Designing a minibinder for an archaeal ferredoxin-type protein

The starting design is a helical minibinder of 77 residues. Its target is a 4Fe-4S ferredoxin-type domain-containing protein from a Euryarchaeota archaeon, of which the sequence here may be a single domain. All structures and binding effects below come from computation, and none has been observed experimentally.

Target sequence: MKSFYLLDRYVPRADDHIFIVDEDKCFGCGACIALCPVNVLDLHHRIAIVDEKNCTHCELCIPSCPVFALQIIPENSV

Starting design: PSEDDRKAMAALAKEYALDMRDAVILALEVDPKEGYAKHLGIMKKYKAKAAGNPVLRDMVNMADGNASDFFDRLINQ

Predicted structure:
Amino acid sequence: MKSFYLLDRYVPRADDHIFIVDEDKCFGCGACIALCPVNVLDLHHRIAIVDEKNCTHCELCIPSCPVFALQIIPENSV
Amino acid sequence: PSEDDRKAMAALAKEYALDMRDAVILALEVDPKEGYAKHLGIMKKYKAKAAGNPVLRDMVNMADGNASDFFDRLINQ
Repeated sequence: MKSFYLLDRYVPRADDHIFIVDEDKCFGCGACIALCPVNVLDLHHRIAIVDEKNCTHCELCIPSCPVFALQIIPENSV
Repeated sequence: PSEDDRKAMAALAKEYALDMRDAVILALEVDPKEGYAKHLGIMKKYKAKAAGNPVLRDMVNMADGNASDFFDRLINQ
């Protein structure tokens, strides 16, 4: 049961940060979708998309993306 | 990259993601230093698997740098 402890570590998420997908790096492998414990990731036309409001910012998927297309950044930087 | 390159990258990325998931869980639930140690073994495995294919090698080298930064941040919290 890997996700419960991860959720406890990162709950609550910071309101001033946002999870993004870098569409220039993503090549549509789908690996991150299977890893998300809250199922907020999906593919749309070979690019990962995120239901950001429901993302817990647990960071499980971030280092597992081999092209590091997934980031949590300050919202004011977008 | 060609479509054959994309398919090879995706296959390796899925395998890599499952191994890296275990290292991330170890880092977050047990000890970031143990997660980092597991990451080092993972990179040795995937650099060997990517040998002889420059596209896969570039991907694995990028993954190594990015994952190292993640573990480094956790260790230095």

The binder sits on a surface made mostly of loops. Its first helix runs from target R46 past F27, C29, A31 and L35 toward L60 and L6, also lying against P63, S64 and P66. Its third helix meets target F27, E59, P63 and the stretch from P66 to F68. Each trial makes one replacement in the binder and is compared with the baseline, the best design so far.

1. I25F puts an aromatic ring on the first helix, where the isoleucine only grazes target L60. The variant underperforms badly in silico and is set aside. The model finds no reliable placement for it, and one possible reason is that the ring needs more room than this edge of the interface offers.

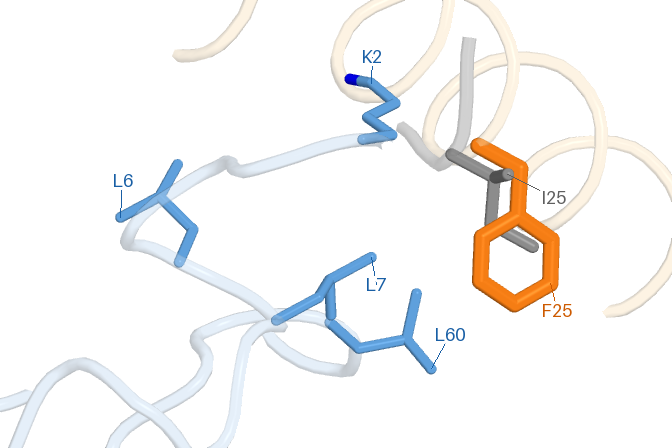
I25F near target K2, L6, L7 and L60, with the old side chain in gray, the new one in orange and target residues in blue. Each close-up shows one of several predicted models, with close polar atoms joined by dashes; the text follows the consensus of the predictions, so the two can differ.

2. E3Q removes the charge from a glutamate that forms a salt bridge with target R46 at the start of the first helix. The replacement is predicted to be damaging. Q3 makes no lasting contact, binder A63 loses its backbone hydrogen bond with target P66, and binder M62 gains packing on target F68. Losing the charge pair probably contributes to the decline.

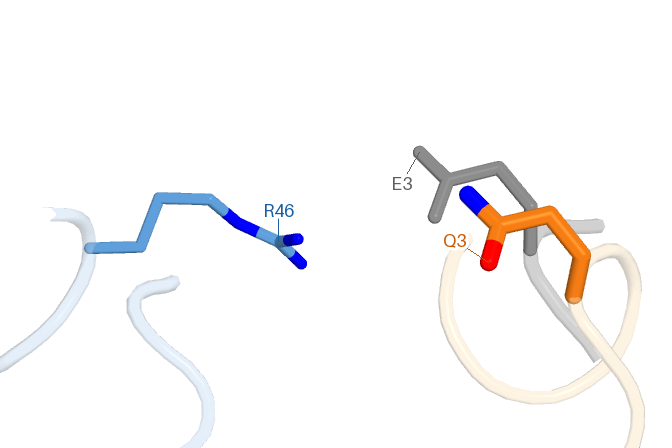
E3Q beside target R46.

3. Y16W enlarges a first-helix tyrosine that hydrogen-bonds to the backbone of target P63 and rests against S64 and P66. By the model, this variant is less likely to bind. Its position on the target becomes uncertain, perhaps because tryptophan lacks the hydroxyl and fits the loop less well.

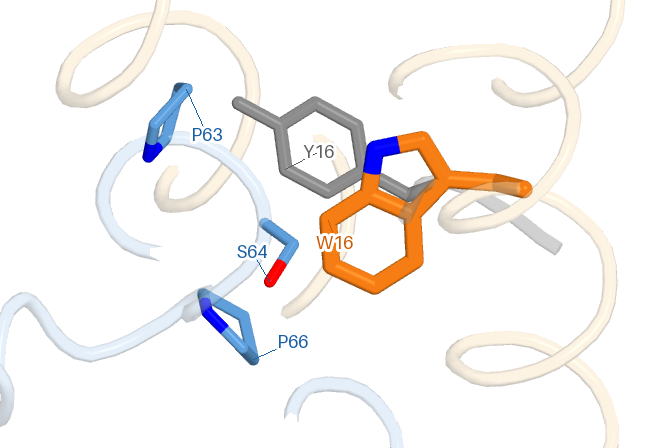
Y16W with target P63, S64 and P66.

4. E29T shortens and neutralizes a glutamate late in the first helix, which just brushes target L6. The replacement is predicted to be tolerated, with no clear gain, so the baseline stands. T29 lies against target L6 and R9 and makes a backbone hydrogen bond to R9, while binder K14 reaches target G30. These extra contacts apparently add little.

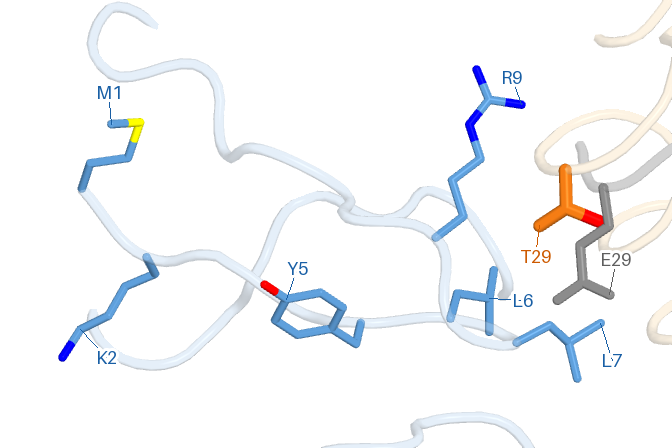
E29T near target Y5, L6, L7 and R9.

5. M9L exchanges a first-helix methionine, which leans on target F27, for a branched side chain. It underperforms the baseline in silico. No dependable complex emerges, suggesting that methionine's reach or flexibility matters here as well as its hydrophobicity.

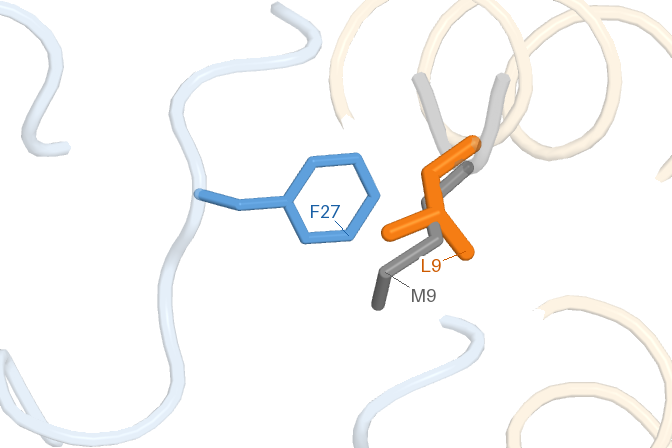
M9L beside target F27.

6. S68T adds a methyl group to a third-helix serine that has no persistent contact with the target. The model rates the variant less likely to bind. T68 makes no such contact either, so the contacts do not explain the loss.

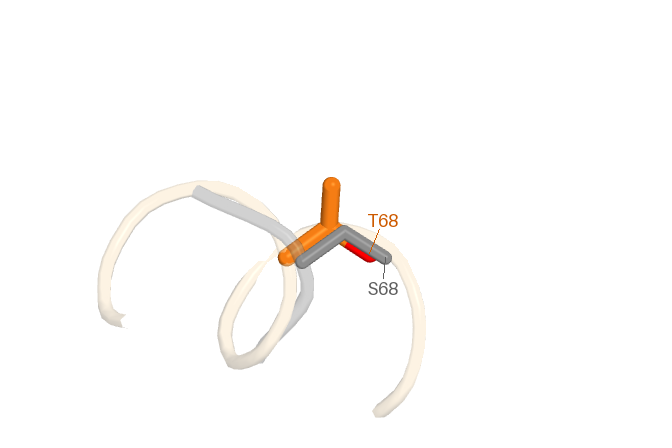
S68T, with no target residue near enough to be drawn.

7. A63F places a large ring on the third helix, where alanine nestles against target P66 and shares a backbone hydrogen bond with it. This is predicted to be severely damaging. The model cannot settle on a bound arrangement, plausibly because backbones this close leave no space for phenylalanine.

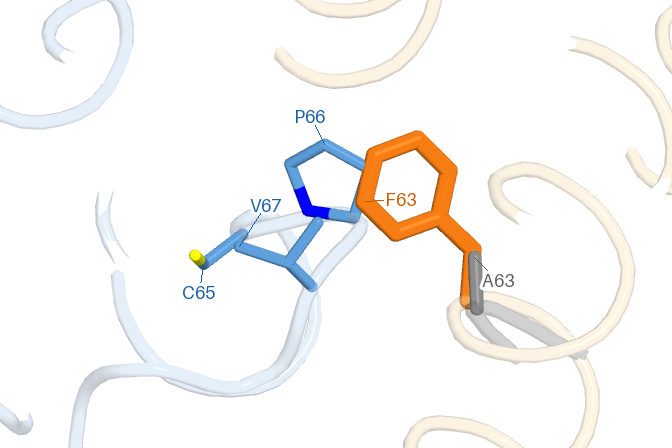
A63F laid onto the earlier design's pose, with target C65, P66 and V67.

8. M59A cuts back a third-helix methionine that spans target F27 and P66. The variant underperforms by a wide margin in silico. It has no well-defined placement, and alanine is probably too short to fill the nonpolar space between those rings.

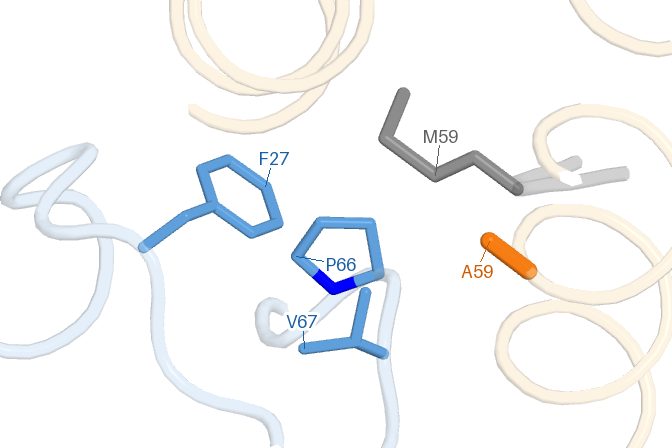
M59A with target F27, P66 and V67.

9. V24K introduces a charge on the first helix, where valine touches target L60 and P63. Binding becomes far less likely, by the model. The complex is no longer reliably predicted, which is consistent with the cost of burying a long, charged side chain against a nonpolar patch. The starting design is still the baseline.

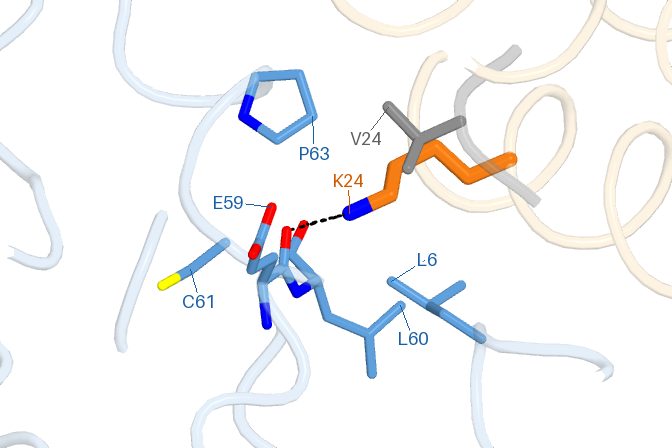
V24K among target L6, E59, L60, C61 and P63.

10. R6L substitutes leucine for a first-helix arginine lying close to target R46, which is also positive. The variant outperforms the baseline in silico and takes its place. The new leucine settles against target F27. Binder A17 gains packing on target S64, binder R21 a backbone hydrogen bond to S64, and binder A67 packing on target F68. The salt bridge from binder E3 and the backbone hydrogen bond from binder A63 are lost. Trading charge repulsion for a hydrophobic contact seems to outweigh those losses.

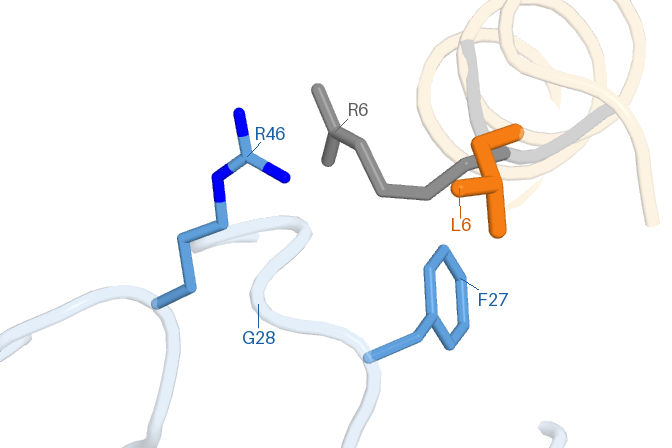
R6L with target F27, G28 and R46.

11. L18P puts proline within the first helix, replacing a leucine in marginal contact with target L35. The replacement is predicted to be advantageous and is carried forward with R6L. P18 itself still hardly meets L35, but binder A17 now touches target A31, and binder R21 hydrogen-bonds to the backbone of target L35. Binder M62 loses contact with target V67. Proline usually disrupts helices, but here a local bend may seat its neighbors better.

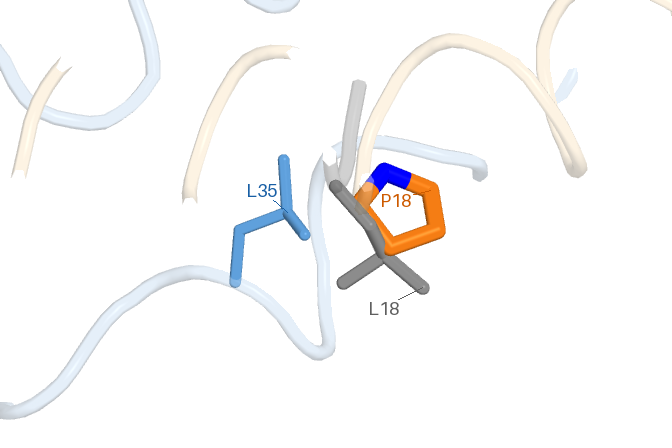
L18P beside target L35.

12. R21M replaces a first-helix arginine that lies across target L35 and L60. Its side chain hydrogen-bonds to the L35 backbone, and its own backbone to target S64. The model finds this variant much less likely to bind, and arginine stays. No trustworthy bound structure remains, so the cause could be either the loss of arginine's polar end or a poor fit of methionine.

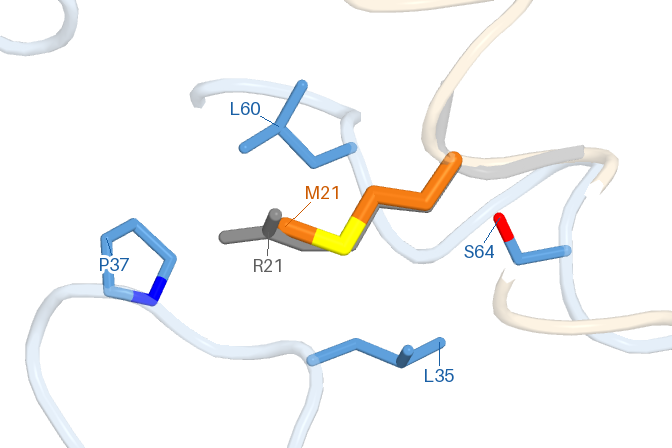
R21M laid onto the earlier design's pose, with target L35, P37, L60 and S64.

13. F70K swaps lysine for a third-helix phenylalanine resting on target E59 and P63. The predicted damage is large, and the binder can no longer be placed with confidence. Lysine could in principle pair with E59, but this site appears to depend more on the ring's broad nonpolar face.

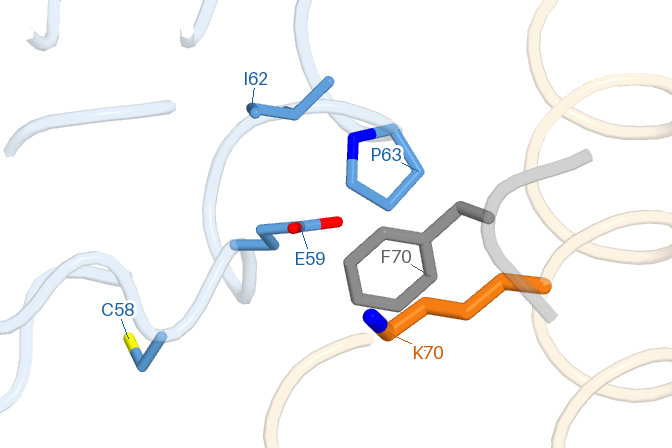
F70K with target C58, E59, I62 and P63.

14. L28K brings lysine to the late part of the first helix, where leucine contacts target L6. By the model, the variant is more likely to bind, and it becomes the baseline. K28 lies along target L7 and E59, forms a salt bridge with E59 and hydrogen-bonds to the backbone of C58. Binder F70 also gains contact with target I62. Lysine probably suits this spot because its carbon chain can pack while its charged tip finds polar partners.

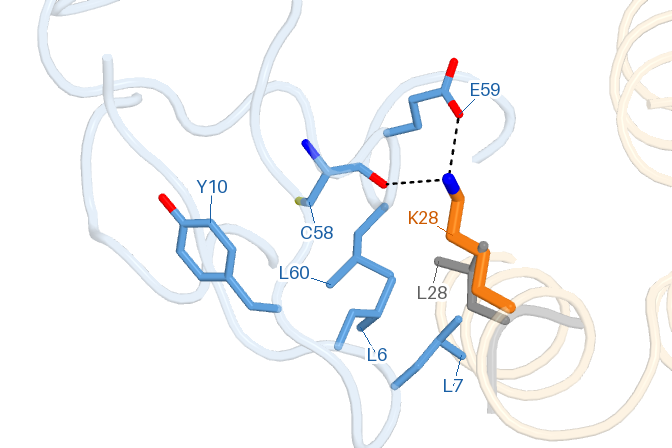
L28K among target L6, L7, Y10, C58, E59 and L60.

15. A63I adds branched bulk to the alanine facing target P66. It underperforms in silico and is not kept. I63 still touches P66, but binder Y16 loses that residue, and binder M59 loses target F27 and V67. New contacts join binder Y16 to target P63 and binder E29 to target Y5. As with A63F, crowding is the likely problem, here shifting the surrounding packing.

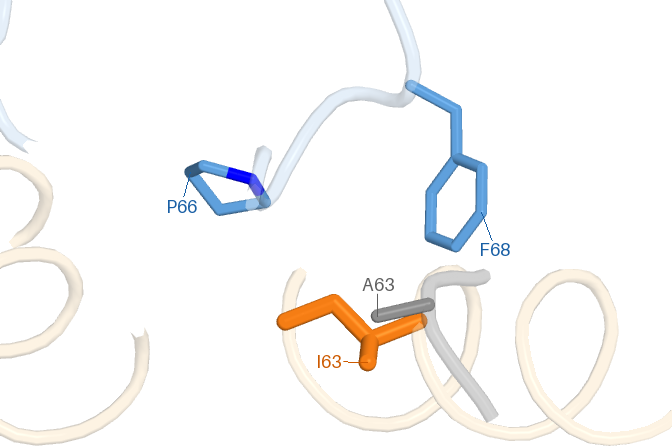
A63I with target P66 and F68.

16. R21A trims the arginine that contacts target L35 and L60 and hydrogen-bonds with L35 and S64. The replacement is predicted to be tolerated but no better, so the baseline keeps R21. A21 retains the packing and the backbone bond to S64, although the hydrogen bond to L35 disappears and binder A17 no longer touches L35. Arginine's polar end therefore looks dispensable. R21M may have suffered from methionine's own fit, though it was tested on an earlier baseline.

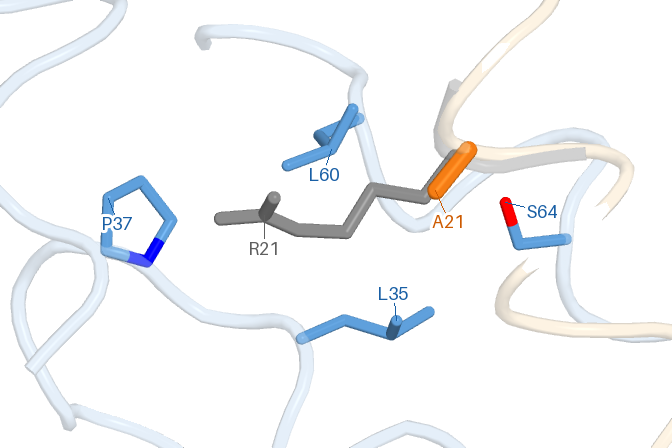
R21A with target L35, P37, L60 and S64.

17. F70R puts arginine in place of the ring that now covers target E59, I62 and P63. The variant heavily underperforms in silico and yields no convincing complex. Together with F70K, this suggests that a positive charge cannot stand in for nonpolar packing here, even beside a glutamate.

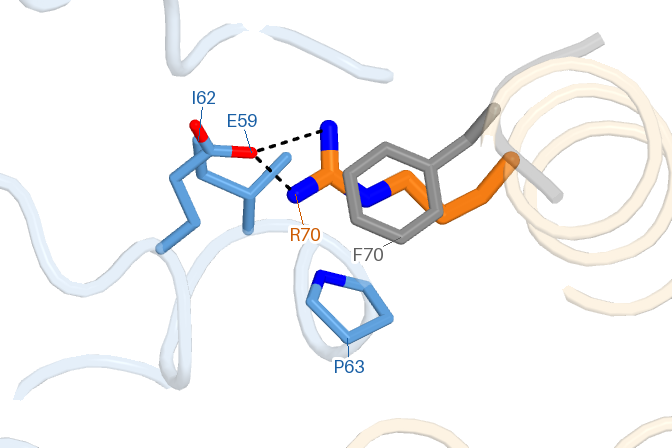
F70R with target E59, I62 and P63.

The best design overall carries R6L, L18P and L28K. It far outperforms the starting design in silico, and its interface is predicted with confidence.

Final design: PSEDDLKAMAALAKEYAPDMRDAVILAKEVDPKEGYAKHLGIMKKYKAKAAGNPVLRDMVNMADGNASDFFDRLINQ

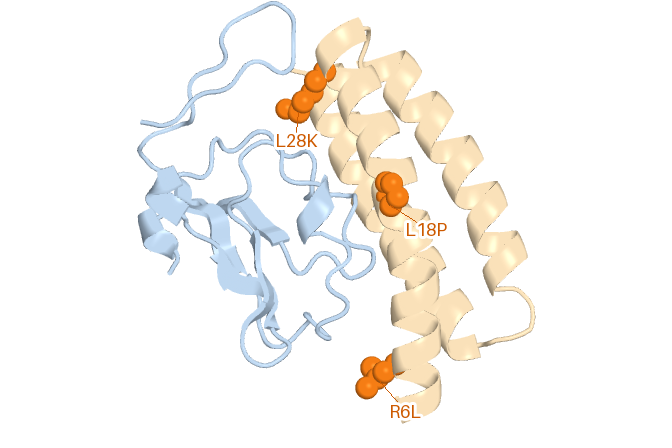
The whole final complex, with the target in pale blue, the binder in pale orange and the side chains that differ from the start as orange spheres.

For this target, the predictions favor a closely fitted, mostly nonpolar interface over target F27 and the loop from L60 to F68. On the binder, they favor methionine at 9 and 59 against target F27, tyrosine at 16 for its ring and hydrogen bond, a compact nonpolar residue such as valine at 24, and phenylalanine at 70. Position 63 does best as a small alanine against target P66.

Toward the ends of the first helix, the model prefers leucine to arginine at binder position 6, near target F27 and R46, and lysine at 28, within reach of target E59 and the C58 backbone. Binder position 21 accepts arginine or alanine. Proline is favored at 18, probably through an indirect effect that may not transfer to other helices.

The predictions argue against added bulk at binder positions 16, 25 and 63, shorter side chains at 9 and 59, methionine at 21, threonine at 68 and positive charge at 24 or 70. They also disfavor neutralizing binder E3 while it pairs with target R46.